# Side-chain replacements in a nanobody against a YdeI/OmpD-associated protein

A glutamate flanked by exposed leucine and valine side chains marked the largely helical site on the target, a bacterial YdeI/OmpD-associated family protein. All structures and outcomes below were computed, not measured, and real binding may differ.

Target sequence: MPGYLRQALEERGLMDAYQARPPYQRNDYVGWIDRAKRSETKVRQLEQMLDELATGDRYMKMPYHAKTAPGGNAPPGARASGLQC

Starting nanobody: QWQLVESGGGLVQAGGSLRLSCTASGFPVRTKAMGWYRQTAGNEREWVAAIIKYGIALYADSVKGRFTISRDNAKNTVYLQMNSLKPEDTAVYYCAAYRESRDNPDGSEPYWGQGTPVTVSS

Structure prediction before any mutation:
């Protein structure tokens, strides 16, 4: 993980939110931001990652539902009783 | 409605220091990514540094360790502290405010200031 990304996550208190993401999301965020050549792109992508981690409900602008939903009514995967999200 | 006004440029000897200021109107600087670019004659603007709305700084490799971007929310101002200046740092320096990707992601042209010239003599 690049030092500027680690610093951003720690200073904003978002390291736990980042670590709670699936490994492919964590790797995709880092690779996506670090590969950006233009500064405008890198800045926008870094802010998008931090925004999405702070709200917890997006991944690359797509809906994301983490296991952080409160109560016993959290939607399960497509496993129990045939229920789905 | 947005305006950016740069100041603090001038003539300095190599090894010297300058601090550039960019005062914003129409929006709080704490809510936007802000950046510094520089341009020499006949070339495109080159990115130098950015500070994101979360307060984290990014730098071009050519200035890392010598330049520091910061902001003062009370004065609605972004600074570029330039230390250990070299003749190759000679350029017109522009402040930029990035538009949020939600508004117009394809036309993500920053808002630009007027520029402040910096000359580093050897």
């Amino acid at each position: 993980m690049p030092g500027y990304l680690r610093q951003a996550l720690e200073e904003r208190g978002l390291m736990d939110a980042y670590q709670a993401r699936p490994p492919y999301q964590r790797n995709d965020y880092v690779g996506w931001i670090d590969r950006a050549k233009r500064s405008e792109t890198k800045v926008r992508q870094l802010e998008q990652m931090l925004d999405e981690l702070a709200t917890g409900d997006r991944y690359m602008k797509m809906p994301y539902h983490a296991k952080t939903a409160p109560g016993g009514n959290a939607p399960p995967g497509a496993r129990a009783s045939g229920l789905q999200c | 409605q947005w305006q950016l006004v740069e100041s603090g440029g001038g003539l300095v000897q190599a090894g010297g220091s300058l601090r550039l200021s960019c005062t914003a109107s129409g929006f709080p600087v704490r809510t936007k990514a802000m950046g510094w670019y520089r341009q020499t004659a006949g070339n495109e603007r080159e990115w130098v540094a950015a500070i994101i709305k979360y307060g984290i700084a990014l730098y071009a490799d050519s200035v890392k360790g010598r330049f520091t971007i910061s902001r003062d929310n009370a004065k609605n101002t972004v600074y570029l502290q330039m230390n250990s200046l070299k003749p190759e740092d000679t350029a017109v320096y522009y402040c930029a405010a990035y538009r949020e990707s939600r508004d117009n992601p394809d036309g993500s042209e920053p808002y630009w200031g007027q520029g402040t010239p910096v000359t580093v003599s050897s």

Numbering was sequential along each chain, not by antibody convention. Each mutant was made from the running best, initially the starting nanobody, and its replacements were kept only if predicted binding improved.

## 1. Positions 52 and 53

This mutant changed isoleucine 52 to valine and lysine 53 to asparagine in CDR2. Ile52 had rested against target Leu46 and Glu47, while Lys53 made a backbone hydrogen bond to Glu47 and a salt bridge to target Asp51. The predicted result was a large loss of binding relative to the running best. No reliable complex emerged, perhaps because packing and charge pairing were reduced together.

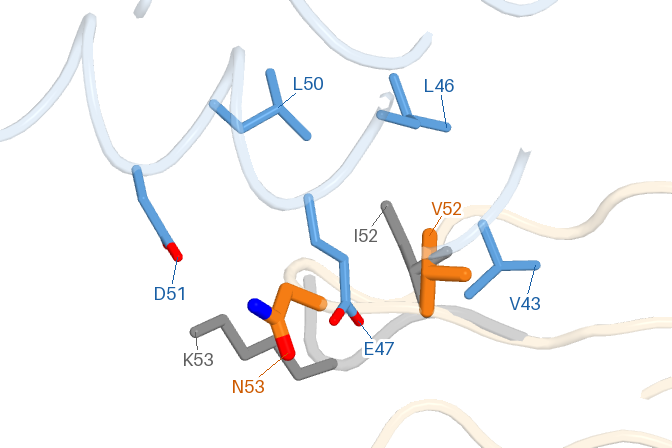
Val52 and Asn53 (orange) overlaid on the old side chains (gray), near target Leu46, Glu47 and Asp51 (blue). Only one of the repeated predictions is pictured each time, with dashes for its possible hydrogen bonds; the text follows the consensus of the predictions, so the two can differ.

## 2. Positions 32 and 56

Lysine 32 to glutamate in CDR1 accompanied isoleucine 56 to glutamate in CDR2. Lys32 had grazed target Glu47, and Ile56 had contacted target Ala8 and Glu11. This mutant was expected to bind far more weakly than the running best. Its placement was uncertain, but either new carboxylate could have repelled a target glutamate.

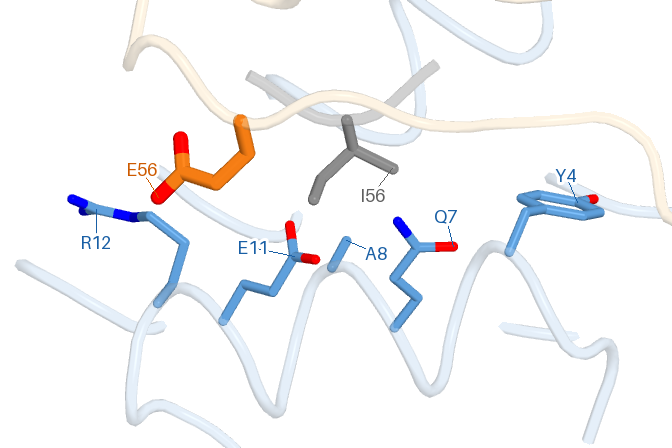
Isoleucine 56 to glutamate, near target Ala8 and Glu11.

## 3. Positions 33, 52 and 54

The replacements were alanine 33 to lysine, isoleucine 52 to serine and tyrosine 54 to methionine. Ala33 had brushed target Val43 and Glu47, and Ile52 had met target Leu46 and Glu47. Tyr54, in CDR2, had lain against target Arg12, Leu50 and Asp51, hydrogen bonding to the last. The mutant behaved in the model as a severely compromised binder. It lacked a dependable pose, and crowding could not be separated from lost packing as a cause.

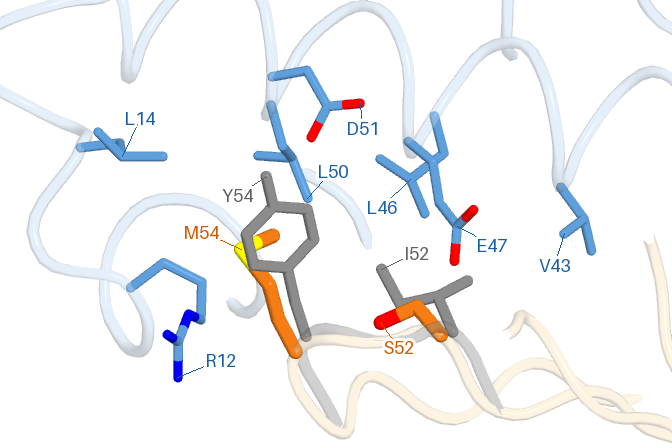
Met54 and Ser52 overlaid on the earlier pose, near target Arg12, Leu46 and Asp51.

## 4. Position 33

Alanine 33 to asparagine altered a CDR1 residue in light contact with target Val43 and Glu47. According to the model, it likely diminished binding greatly. No clear binding mode remained, suggesting little room here for a larger, polar side chain.

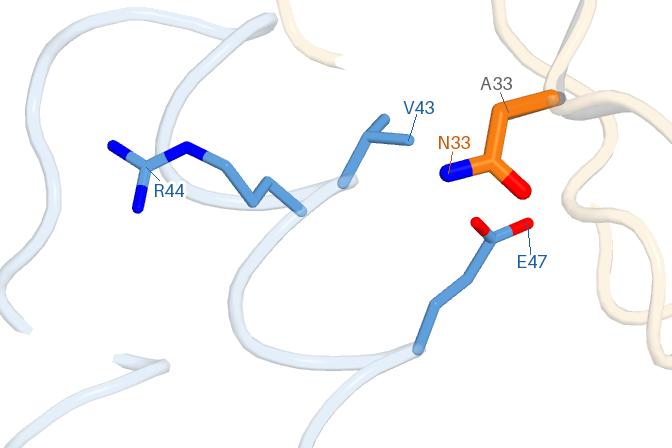
Asn33 overlaid on the earlier pose, near target Val43, Arg44 and Glu47.

## 5. Positions 54 and 58

Tyrosine 54 to aspartate was paired with leucine 58 to methionine, also in CDR2. Tyr54 had covered target Arg12, Leu50 and Asp51, and Leu58 had touched target Tyr4 and Leu46. Computed binding showed a large loss against the running best. The interface was unresolved, although an aspartate facing target Asp51 was a plausible liability.

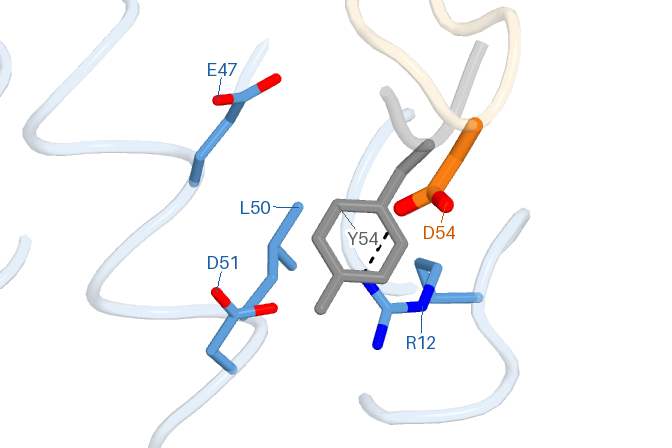
Tyrosine 54 to aspartate, near target Arg12, Leu50 and Asp51.

## 6. Positions 52, 54 and 98

This mutant combined isoleucine 52 to leucine, tyrosine 54 to tryptophan and tyrosine 98 to arginine. Ile52 and Tyr54 had occupied the surface around target Leu46 and Leu50, while Tyr98, in CDR3, met target Glu40 and Val43. Much weaker binding was expected than for the running best. No trustworthy arrangement was found, so neither the altered shapes nor the added charge could be singled out.

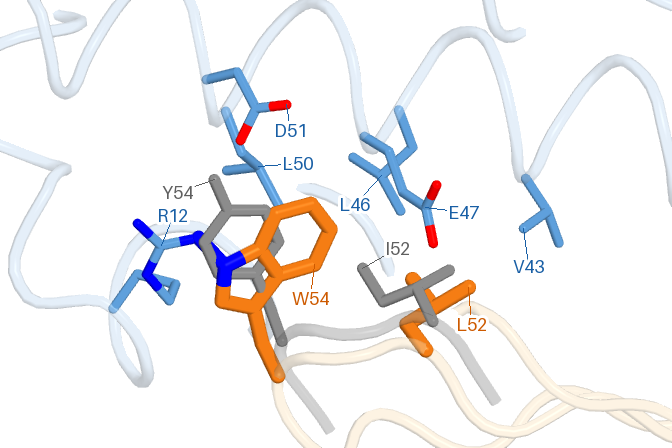
The Trp54 and Leu52 replacements, near target Leu46, Leu50 and Asp51.

## 7. Position 56

Isoleucine 56 to tyrosine enlarged the side chain facing target Ala8 and Glu11. The mutant was modelled as a badly impaired binder. It could not be placed reliably, possibly because the ring was too bulky beside this helix.

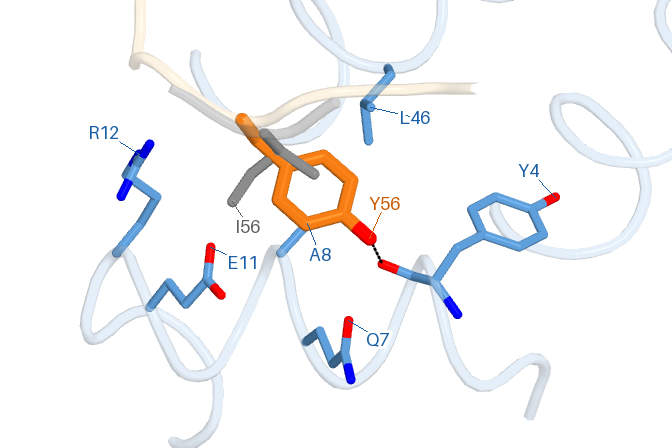
Isoleucine 56 to tyrosine, near target Gln7, Ala8 and Glu11.

## 8. Positions 54, 56 and 98

Tyrosine 54 to asparagine, isoleucine 56 to threonine and tyrosine 98 to valine came together. The old residues had contacted target patches around Asp51, Glu11 and Val43, respectively. The prediction indicated that binding likely fell sharply. With no credible pose, lost aromatic surface was one possible explanation, but no single replacement could be blamed.

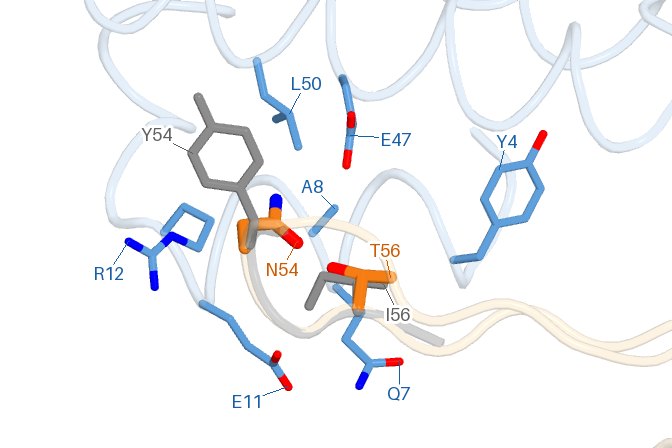
Asn54 and Thr56 overlaid on the earlier pose, near target Ala8, Glu11 and Leu50.

## 9. Position 54

Tyrosine 54 to phenylalanine removed only the hydroxyl from a residue that had hydrogen bonded to target Asp51. The computed result was a large loss relative to the running best. The complex became uncertain even with the ring retained, suggesting that the hydrogen bond helped anchor CDR2.

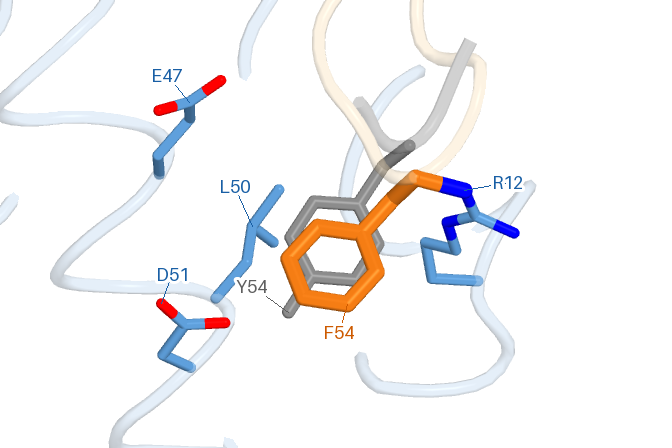
Tyrosine 54 to phenylalanine, near target Leu50 and Asp51.

## 10. Positions 53, 54 and 56

The replacements were lysine 53 to arginine, tyrosine 54 to aspartate and isoleucine 56 to histidine. Lys53 and Tyr54 had both engaged target Asp51, and Ile56 had met target Ala8 and Glu11. The mutant was expected to bind far less tightly than the running best. New contacts could not be assigned, but as in mutant 5, exchanging the ring for an acid may have contributed.

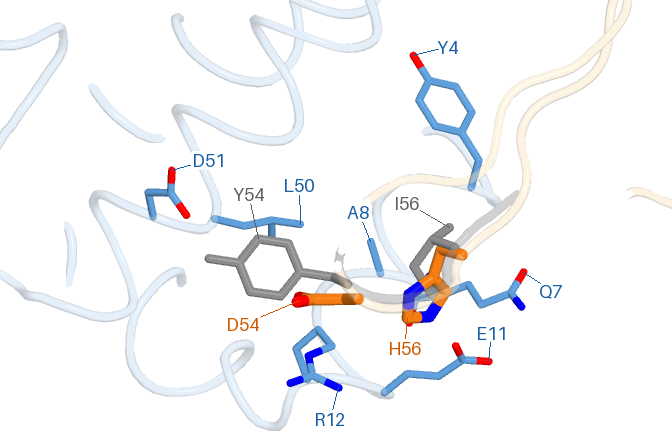
Asp54 and His56 overlaid on the earlier pose, near target Glu11, Arg12 and Asp51.

## 11. Positions 58 and 98

Leucine 58 to phenylalanine accompanied tyrosine 98 to histidine. Leu58 had leaned on target Tyr4 and Leu46, and Tyr98 on target Glu40 and Val43. In the prediction, this mutant behaved as a much poorer binder. Its orientation was undetermined, and either new ring might have fitted badly.

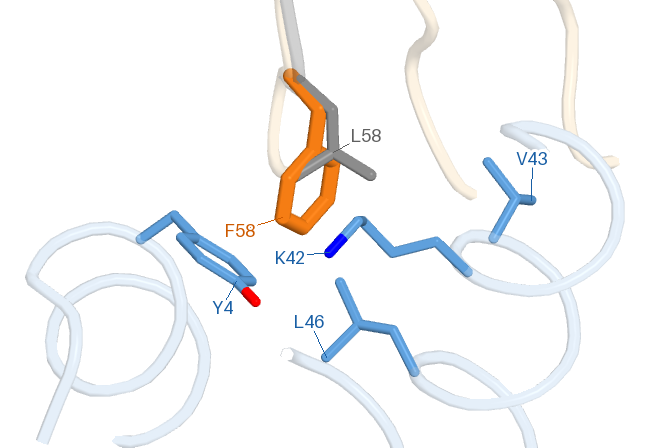
Phe58 overlaid on the earlier pose, near target Tyr4, Lys42 and Leu46.

## 12. Position 58

Leucine 58 to tyrosine changed only the residue against target Tyr4 and Leu46. By the model's account, it likely weakened binding severely. No convincing complex formed, consistent with a hydrophobic patch that suited leucine better than a long, rigid ring.

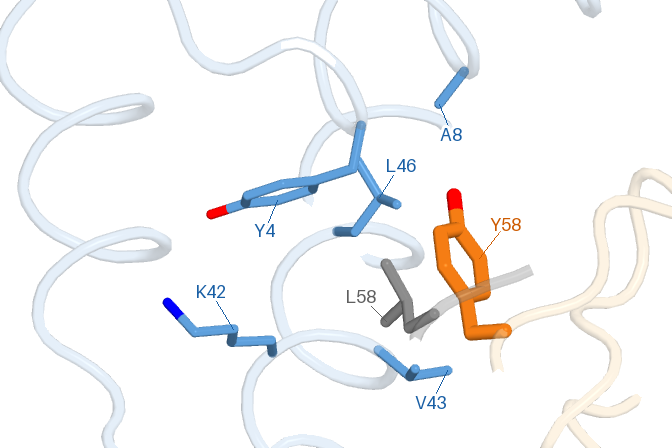
Leucine 58 to tyrosine, near target Tyr4, Lys42 and Leu46.

## 13. Position 56

Isoleucine 56 to threonine, on its own, put a smaller, polar residue where Ile56 had touched target Ala8 and Glu11. The predicted result was a large gain, and this mutant became the running best. Thr56 sat against target Gln7 and Ala8 and hydrogen bonded to Glu11. It probably preserved a compact, branched shape while giving the carboxylate a partner. Its presence in mutant 8 suggested that the accompanying replacements had caused that loss.

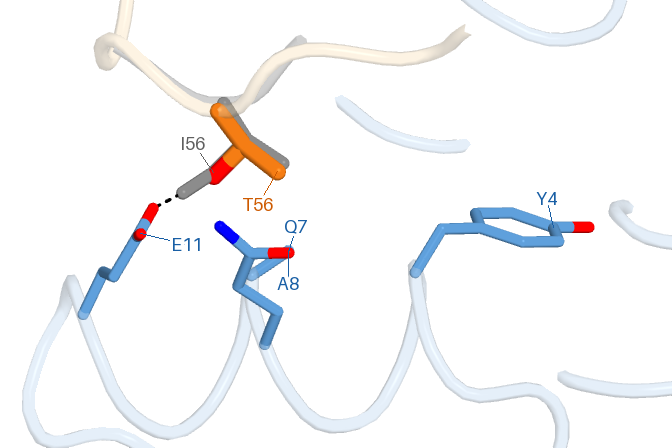
Isoleucine 56 to threonine, near target Gln7, Ala8 and Glu11.

## 14. Positions 50, 54 and 99

This mutant combined alanine 50 to isoleucine and tyrosine 54 to glutamate in CDR2 with arginine 99 to glutamine in CDR3. Ala50 and Arg99 had skimmed target Val43 and Arg44, respectively, while Tyr54 contacted target Arg12, Glu47, Leu50 and Asp51. Far weaker binding was expected, leaving the running best unchanged. The pose was unreliable; crowding at position 50 and repulsion at 54 were both plausible.

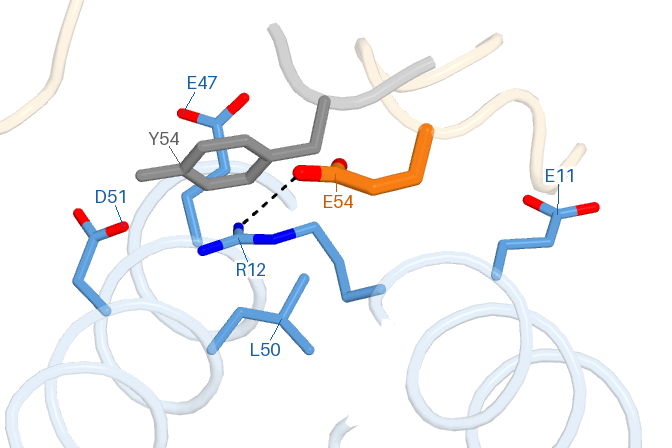
Tyrosine 54 to glutamate, near target Arg12, Glu47 and Asp51.

## 15. Positions 57 and 107

Alanine 57 to proline in CDR2 and glycine 107 to glutamate in CDR3 altered residues without persistent target contacts. The mutant behaved as an improved binder in the model, and both replacements were carried forward. Pro57 only grazed target Tyr4 and Gln7, and Glu107 found no lasting partner, so the contacts did not explain the gain.

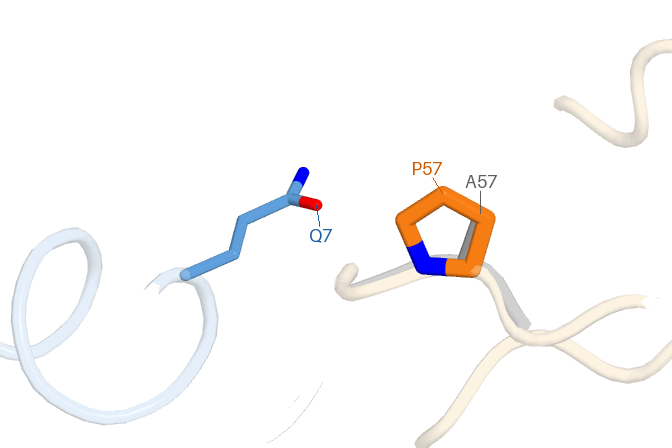
Alanine 57 to proline, near target Gln7.

## 16. Positions 98, 105 and 108

CDR3 received tyrosine 98 to leucine, proline 105 to tyrosine and serine 108 to tyrosine. Tyr98 had contacted target Glu40 and Val43 and hydrogen bonded to target Ser39. Pro105 had touched target Arg44, and Ser108 had no consistent partner. According to the model, the combination likely enhanced binding, and it became the running best.

Leu98 kept the packing but not the hydrogen bond, and Tyr105 made no stable contact. Tyr108 spread across target Glu40, Val43, Arg44 and Glu47, hydrogen bonding to the last. Nanobody Asp106 gained a backbone hydrogen bond to target Arg44 and a salt bridge to target Lys61, while nanobody Lys53 lost its bridge to target Asp51. The broader CDR3 footprint probably outweighed these losses, although no replacement was tested alone.

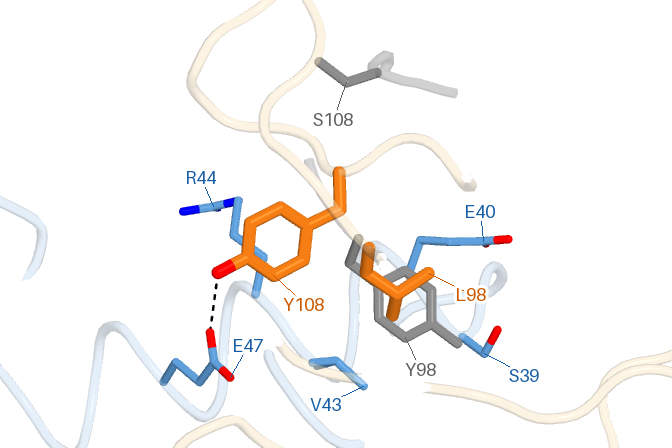
The Leu98 and Tyr108 replacements, near target Glu40, Val43, Arg44 and Glu47.

## 17. Position 52

Isoleucine 52 to threonine altered a residue nestled against target Val43, Leu46 and Glu47. The computed result was a large loss relative to the running best. Thr52 retained the latter two contacts but no longer reached Val43. Nanobody Lys53 regained its bridge to target Asp51, and nanobody Pro57 settled against target Gln7, but these apparently could not offset poorer hydrophobic packing.

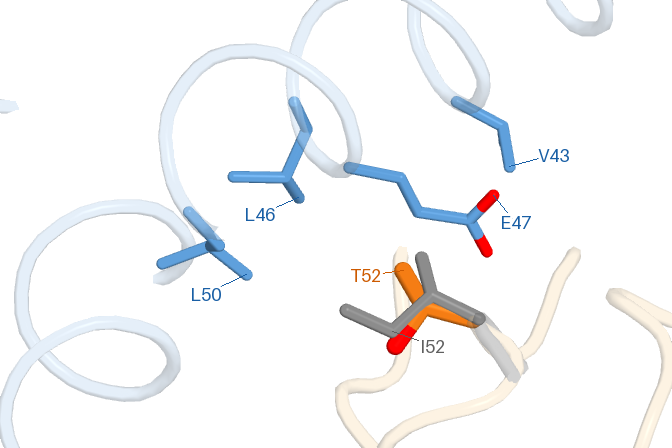
Isoleucine 52 to threonine, near target Val43, Leu46 and Glu47.

## What the predictions favored

Mutant 16 was the best overall, with predicted binding far better than the start. It carried the new residues Thr56, Pro57, Leu98, Tyr105, Glu107 and Tyr108, and its interface was modelled with confidence.

Final nanobody: QWQLVESGGGLVQAGGSLRLSCTASGFPVRTKAMGWYRQTAGNEREWVAAIIKYGTPLYADSVKGRFTISRDNAKNTVYLQMNSLKPEDTAVYYCAALRESRDNYDEYEPYWGQGTPVTVSS

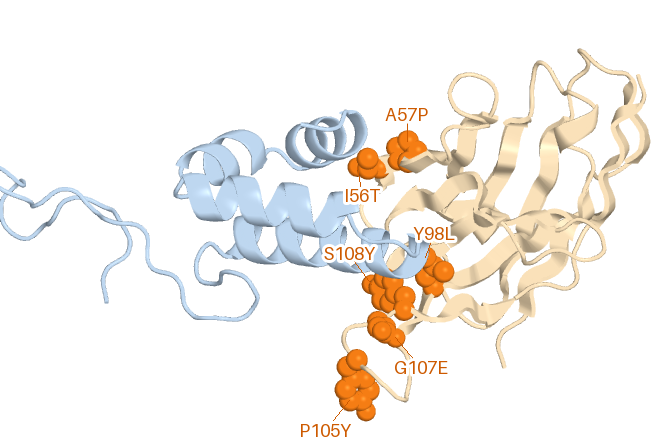
The final complex, with the target pale blue, the nanobody pale orange and the changed side chains as orange spheres.

In CDR2, the predictions favored aliphatic Ile52 and Leu58 around target Leu46, a tyrosine at 54 with its hydroxyl available to target Asp51, and a small hydrogen-bonding threonine at 56 beside target Glu11. In CDR3, they favored a combination placing Leu98 and Tyr108 over target Val43 and Asp106 by target Lys61. Tyr108 and a backbone hydrogen bond at Lys53 engaged target Glu47, the glutamate amid the hydrophobic residues, while framework Tyr37 and Trp47 met target Ser39.

The predictions disfavored threonine at 52, asparagine in place of the small Ala33, tyrosine at 56 or 58, and every mutant lacking Tyr54. Acids facing the target's carboxylates also appeared best avoided, although they were tested only alongside other replacements.